User: The target is an SCP2 domain-containing protein from Priestia: MKLKTLVHSFMKRLTKSAHLLPLMGEEYFVISLQDETDSYSLLISKGEQIVVSGLVQQANVRIQGDNKSYYDLLLSLEALQKLSKQHQVVIEGSFADVLKAEMLIKLATKEQKGKVVQLAS

The starting antibody Fv, numbered sequentially along each chain, is: VH: QVQLVQSGAEVKKPGASVKVSCKASGYTFTFHEMHWVRQAPGQGLEWMGRILVENGRTKYAPRLQDRVTMTRDTSTSTVYMELSSLRSEDTAVYYCAREDGPGIEYWGQGTTVTVSS VL: DVVMTQSPLSLPVTLGQPASISCKSSQSLMLAEGLNLLNWFQQRPGQSPRRLIYWASDRASGVPDRFSGSGSGTDFTLKISRVEAEDVGVYYCMQNEYLPYTFGQGTRLEIK

A model of the two together, with the target as the first chain:
Amino acid sequence: MKLKTLVHSFMKRLTKSAHLLPLMGEEYFVISLQDETDSYSLLISKGEQIVVSGLVQQANVRIQGDNKSYYDLLLSLEALQKLSKQHQVVIEGSFADVLKAEMLIKLATKEQKGKVVQLAS
Amino acid sequence: QVQLVQSGAEVKKPGASVKVSCKASGYTFTFHEMHWVRQAPGQGLEWMGRILVENGRTKYAPRLQDRVTMTRDTSTSTVYMELSSLRSEDTAVYYCAREDGPGIEYWGQGTTVTVSS
Amino acid sequence: DVVMTQSPLSLPVTLGQPASISCKSSQSLMLAEGLNLLNWFQQRPGQSPRRLIYWASDRASGVPDRFSGSGSGTDFTLKISRVEAEDVGVYYCMQNEYLPYTFGQGTRLEIK
Repeated sequence: MKLKTLVHSFMKRLTKSAHLLPLMGEEYFVISLQDETDSYSLLISKGEQIVVSGLVQQANVRIQGDNKSYYDLLLSLEALQKLSKQHQVVIEGSFADVLKAEMLIKLATKEQKGKVVQLAS
Repeated sequence: QVQLVQSGAEVKKPGASVKVSCKASGYTFTFHEMHWVRQAPGQGLEWMGRILVENGRTKYAPRLQDRVTMTRDTSTSTVYMELSSLRSEDTAVYYCAREDGPGIEYWGQGTTVTVSS
Repeated sequence: DVVMTQSPLSLPVTLGQPASISCKSSQSLMLAEGLNLLNWFQQRPGQSPRRLIYWASDRASGVPDRFSGSGSGTDFTLKISRVEAEDVGVYYCMQNEYLPYTFGQGTRLEIK
């Protein structure tokens, strides 16, 4: 499954997670995701949730990994910190920002847990 | 409030070039892709290309790629589209438009370019 | 290029009645179940386009709930539950799965 698909699927789930809005600020929280061929930046604020093709200058969290690691991460099959400890991803960001990114990923997928989105592959 | 304000109407002769500007305000300029779309009189919409404002990287429609150039100036929050070797079929309204990932979101007011001999 | 085909191209509607516009793509726009890269725009006379729908079914901010989008894969529909006078204009679908982005021909909605 391509990174583009995983990113758009995650952002759609996040956009529909109204219970997470109190955890979002007025400033963007920025997560950059990169694999060998593609990169995307996720810009998350209370007012907007945006997908940008490519990397942005200042990201709160930068993740480098392969497609399998992003599949496991963005579908909440594995935790971000576990993937990092197993050297399946490389993470740059403050401890607080990495925890926030992990929480957003986990809670957005948890809201959808009774309704599995079947991804085309 | 997001605003995309474009430069004024232009009249050009065949073979000339035109450069249309689009000044953005009300948001962080570098956080969005900017697209250009044109509409010939009485016709539908044609995508011309896009620029990643953060780094200046572009992708152009294959039919236009050897005549179109898109640039940006982050100090003035302005993107530019230049179309060279103008033909009468380039007569159109040219729009800049901001993308948010799911698609094209906000549009400029449009710039009429008329190419006539 | 992905060909986007709208029908009808002209749509006269009685005020207060529903309207339905079809958009078909030459290639699937589905990235995953429930996730399709299809936008709908409204262009009122003399104005720039305005986004109504993204991801095939999600309403843009400030768009009235009488507008709804549906469909998947290659077949998509925009519905207006009750047409109002302000809905006059041309409606376009657009795909953003493949470069170049491509639009349907437009559907002109008029009050009869």

Model: All structures and binding effects discussed here are computed predictions, not measurements.

User: Heavy-chain G101 in CDR-H3 only grazes target H8 and V51. What does G101A do?

Model: Predicted binding is reduced, so the starting design remains the template. The variant has no reliable modelled pose. The loop may need glycine's small size or backbone freedom.

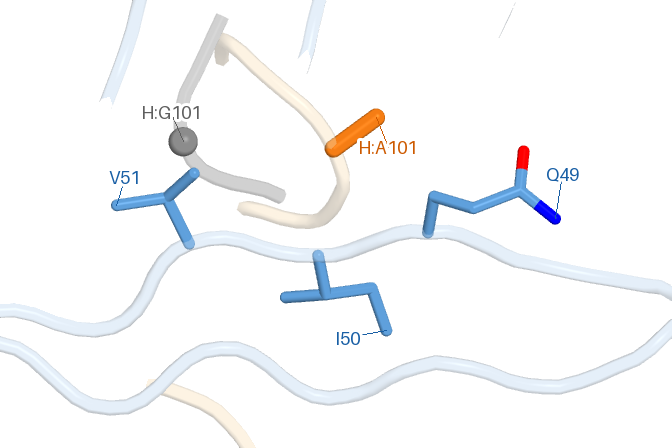
Heavy-chain G101A is overlaid on the template's pose, with the old side chain gray, the new one orange and target Q49, I50 and V51 blue. In every panel, a dashed line is a polar contact in that particular model; the text follows the consensus of the predictions, so the two can differ.

User: In CDR-H2, heavy-chain E54 rests against target V56 and hydrogen-bonds to the Q57 backbone. What about E54H?

Model: It brings a large predicted gain and becomes the template. Histidine hydrogen-bonds to the target S53 backbone and lies along G54, L55 and V56. Its ring probably fits this uncharged stretch better than a carboxylate does, outweighing the loss of light-chain W55's contact with target M11 and light-chain D58's salt bridge to target K12.

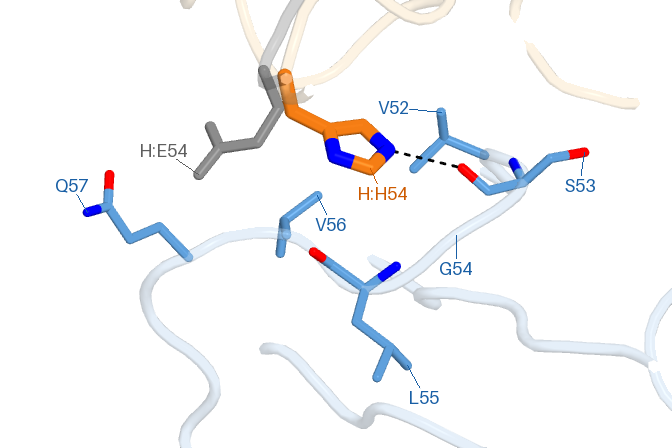
Heavy-chain E54H is shown beside target V52 through Q57.

User: Heavy-chain D100 shares a backbone hydrogen bond with target V51. In CDR-L2, light-chain W55 contacts target K12, and light-chain D58 pairs with target K16. What if heavy-chain D100K is combined with light-chain W55V/D58P?

Model: The combination is expected to reduce affinity sharply and is dropped. No dependable pose emerges. Reversing a charge, removing an aromatic ring and replacing a salt-bridging residue with proline could each hurt, but their effects cannot be separated.

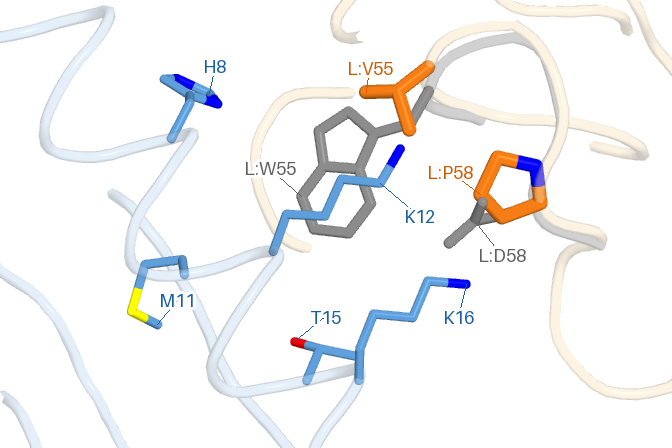
Light-chain W55V/D58P is overlaid on the template's pose near target H8, M11, K12, T15 and K16.

User: And heavy-chain D100N alone, at that same backbone contact with target V51?

Model: Predicted binding is improved, and the swap joins the template. The backbone bond persists and light-chain W55 reaches target T15, although heavy-chain E33 loses its hydrogen bonds to target S53. Removing a negative charge may help beside the target strand that carries E48.

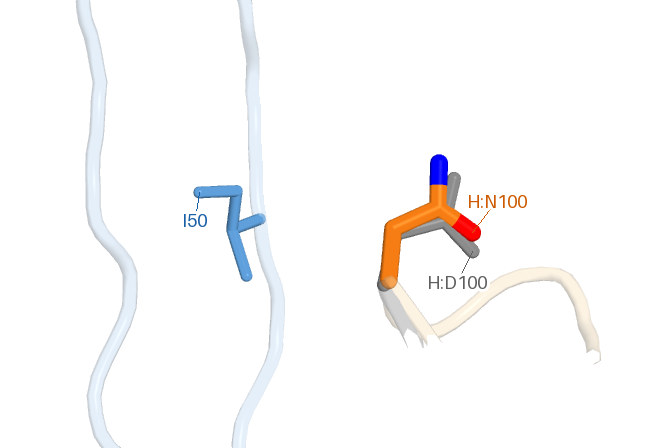
Heavy-chain D100N appears with target I50.

User: Heavy-chain R98 in CDR-H3 forms a salt bridge with target E48. How does R98N fare?

Model: It gives a large predicted loss, so arginine stays. The variant cannot be placed reliably on the target. Asparagine is short and neutral, so the missing salt bridge is the likely cause.

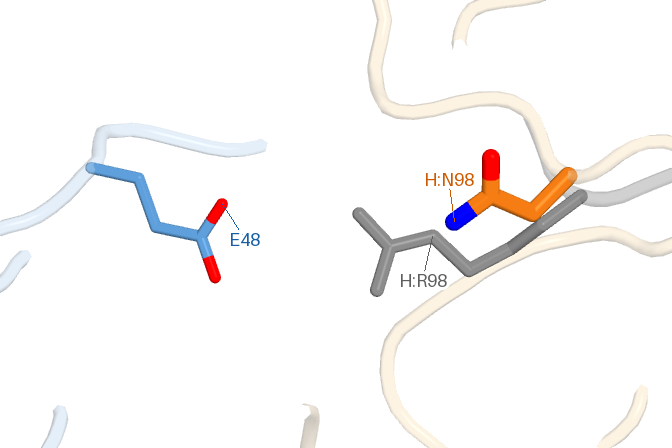
Heavy-chain R98N is shown with target E48.

User: Back at heavy-chain G101, with its faint contacts to target H8 and V51, what does G101S do?

Model: Predicted binding is greatly reduced, and the template keeps glycine. Serine hydrogen-bonds to the target Q49 backbone and contacts I50 and V51, while heavy-chain E33 regains a bond to target S53. However, the backbone bond between heavy-chain N100 and target V51 disappears, and it may be worth more than these additions.

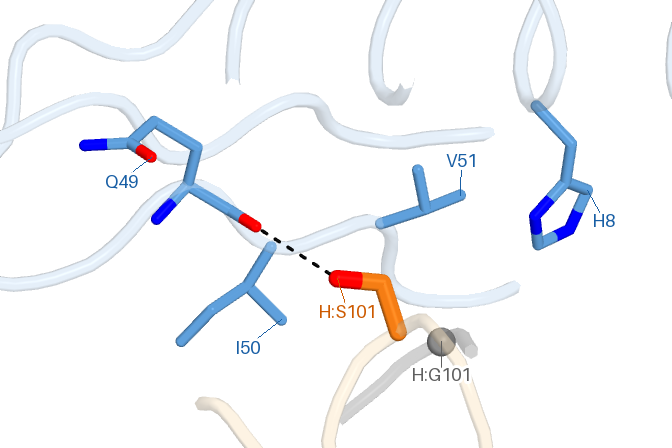
Heavy-chain G101S is drawn with target H8, Q49, I50 and V51.

User: Heavy-chain L52 in CDR-H2 sits against target S53. What happens with L52V?

Model: This swap is expected to enhance affinity and is carried forward. Valine still contacts target S53, and heavy-chain E33 recovers its bond to that residue's backbone. Light-chain L31 picks up target K4, while light-chain L35 loses target K12. The shorter side chain may let the target strand settle more comfortably.

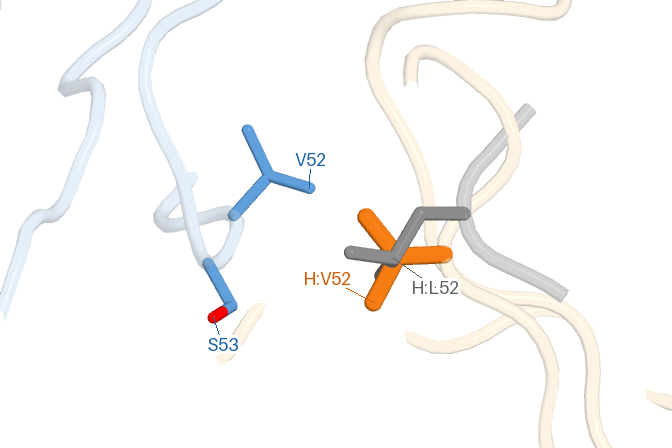
Heavy-chain L52V appears beside target V52 and S53.

User: Light-chain L35 in CDR-L1 lies against target H8 and S9. What about L35Y?

Model: The predicted loss is large, so leucine remains. Tyrosine contacts target S9 and K12 but gives up H8, and light-chain L31 loses target K4. The bulkier ring probably shifts the loop on this helix.

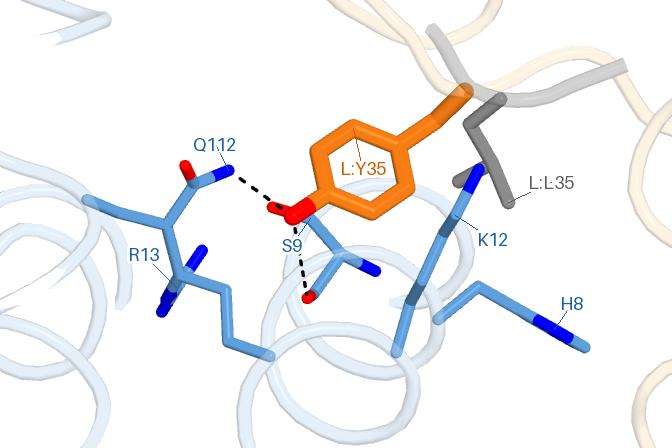
Light-chain L35Y is shown with target H8, S9, K12, R13 and Q112.

User: In CDR-H2, heavy-chain V53 has no lasting target contact, H54 engages target S53 through V56, and heavy-chain N55 brushes target G54. What does V53F/H54D/N55E do?

Model: Predicted binding is strongly reduced, and none of these swaps is kept. Phenylalanine finds no steady partner, and the two acids only skim the target loop around V56. Nearby contacts rearrange, with heavy-chain F31 trading target Y28 for V56. Losing histidine plausibly contributes, given the E54H result, but this variant does not isolate it.

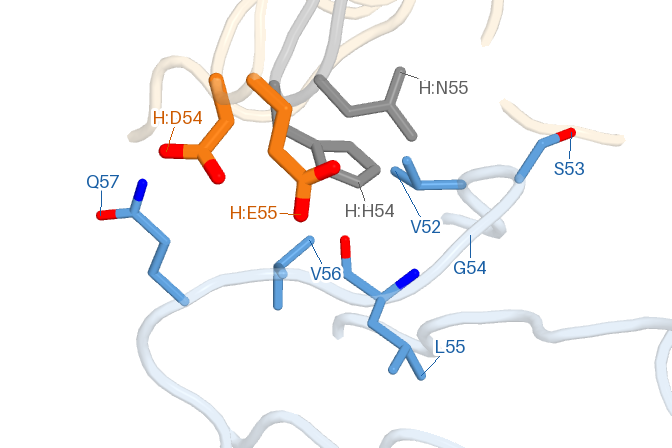
Heavy-chain H54D/N55E is drawn alongside target V52 through Q57.

User: Heavy-chain G101 still only grazes target H8 and V51. How does G101S fare now that the template carries heavy-chain L52V?

Model: It is again a predicted loss, though a smaller one, and glycine stays. Serine bonds to the target Q49 backbone and contacts V51, but heavy-chain N100 once more loses its backbone bond. Together with the alanine result, this suggests that even a small side chain disturbs the loop here.

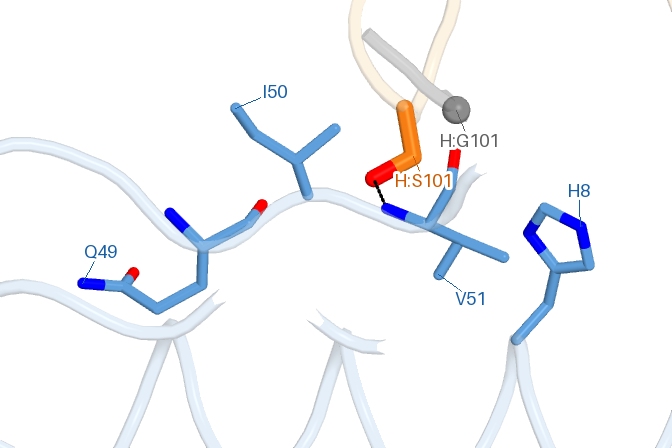
Heavy-chain G101S appears with target H8, Q49, I50 and V51.

User: Light-chain N96 in CDR-L3 makes only glancing contact with target K4. What about N96F?

Model: It is expected to reduce affinity greatly and is set aside. Phenylalanine hardly reaches target K4 either. Light-chain L31 loses that lysine, while heavy-chain E33 gains contacts with target V52 and S53. These shifts do not explain so large an effect, though the ring might crowd neighbouring antibody loops.

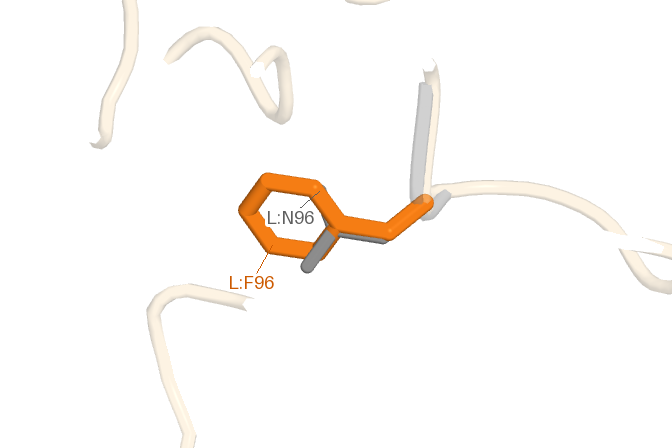
Light-chain N96F is shown with no target residue close enough to draw.

User: Heavy-chain E33 in CDR-H1 hydrogen-bonds to the target S53 backbone. What does E33L do?

Model: It causes a large predicted loss, so glutamate is retained. Leucine merely brushes target V52. Heavy-chain H54 also moves its hydrogen bond from target S53 to L55 and loses G54. Added light-chain contacts with target H8 and M11 do not compensate, suggesting that the polar link helps position the target strand.

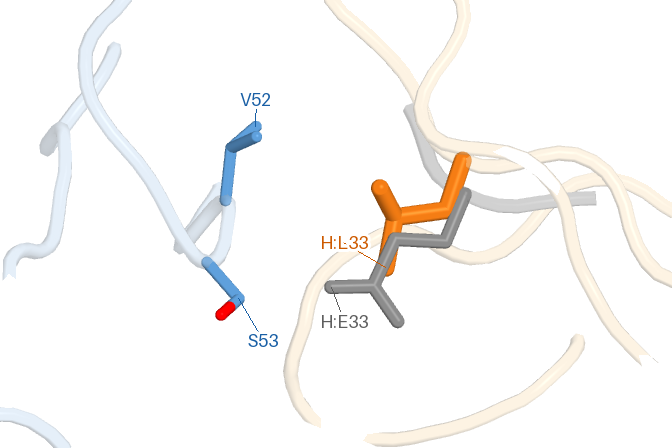
Heavy-chain E33L is drawn beside target V52 and S53.

User: Light-chain E97 in CDR-L3 hydrogen-bonds through its backbone to target K4. How does E97D compare?

Model: Predicted binding is essentially unchanged, and the template stays as it is. Aspartate keeps the bond and adds a salt bridge to target K4. The cost of shedding water from both charges may offset their attraction.

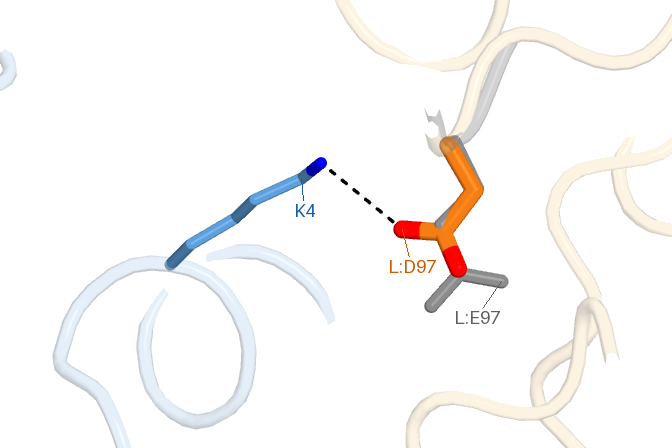
Light-chain E97D appears with target K4.

User: Heavy-chain E105 in CDR-H3 has no persistent target contact. What about E105N?

Model: Expected affinity is about the same, so the swap is not adopted. Asparagine just reaches target E48, and light-chain L35 regains target K12. This position seems too peripheral for the charge to matter much.

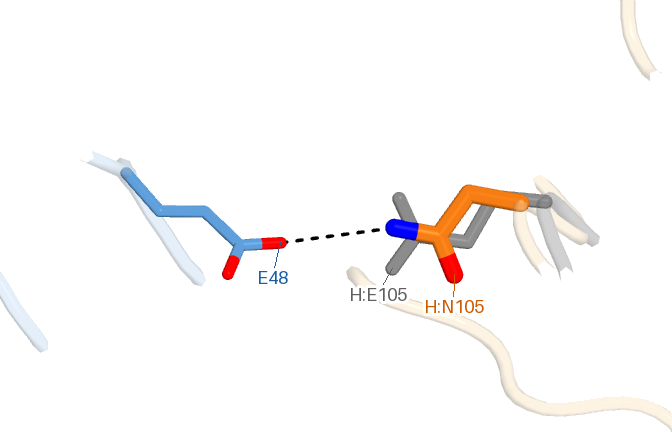
Heavy-chain E105N is shown with target E48.

User: Heavy-chain P102 in CDR-H3 lacks a steady contact. Light-chain L37 in CDR-L1 grazes target K4, which also bonds to the backbone of light-chain E97. What does heavy-chain P102Q do together with light-chain L37Q/E97D?

Model: Predicted binding is improved, making this variant the template. Heavy-chain Q102 lightly touches target T15, light-chain Q37 brushes target H8, and light-chain D97 adds its salt bridge to target K4. Heavy-chain G101 gains a backbone hydrogen bond to target H8, and heavy-chain E33 now rests on target V52. Since E97D alone is neutral, the glutamines may help seat the loops against the helix, but no single swap can be credited.

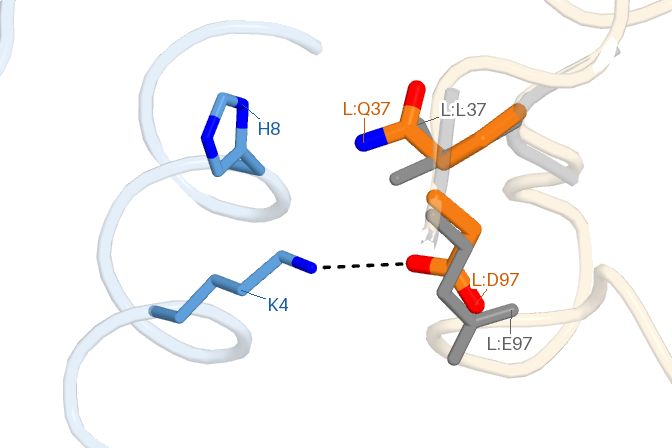
Light-chain L37Q/E97D is drawn with target K4 and H8.

User: Which design ranks best overall?

Model: The one carrying heavy-chain L52V/E54H/D100N/P102Q and light-chain L37Q/E97D, with a large predicted gain over the start: VH: QVQLVQSGAEVKKPGASVKVSCKASGYTFTFHEMHWVRQAPGQGLEWMGRIVVHNGRTKYAPRLQDRVTMTRDTSTSTVYMELSSLRSEDTAVYYCARENGQGIEYWGQGTTVTVSS VL: DVVMTQSPLSLPVTLGQPASISCKSSQSLMLAEGLNQLNWFQQRPGQSPRRLIYWASDRASGVPDRFSGSGSGTDFTLKISRVEAEDVGVYYCMQNDYLPYTFGQGTRLEIK

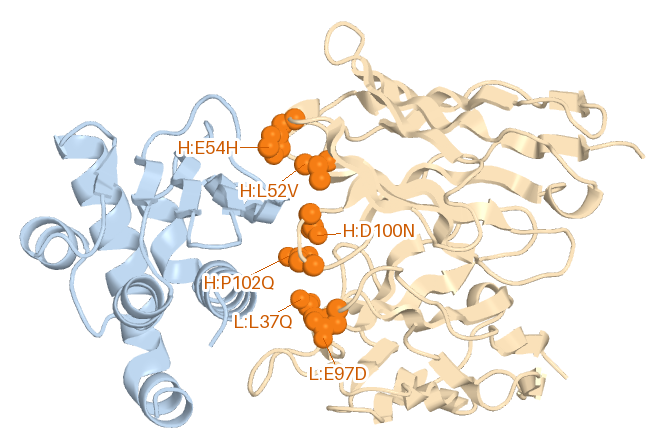
The whole final complex shows the target in pale blue, the antibody in pale orange and the side chains that differ from the start as orange spheres.

User: What does this target want from a binder?

Model: The predictions favor a heavy chain that follows the target from E48 to V56. On that chain, they favor positive R98 for the salt bridge, neutral N100 for backbone pairing, glycine at 101, hydrogen-bonding E33, compact V52 and a histidine ring at 54. Heavy-chain F31 and H32 add aromatic packing against target Y28, L43 and I50.

Along the target helix, the favored light chain supplies nonpolar packing from L31, L35 and W55. Its acidic D58 and D97 pair with target K16 and K4, although the latter bridge brings no predicted gain by itself.

The predictions disfavor alanine or serine at heavy-chain 101, removing the charged contacts of heavy-chain E33 or R98, and bulky aromatics at light-chain 35 or 96. Extra contacts appear to be a poor trade when they cost hydrogen bonds to the backbone of the target strand.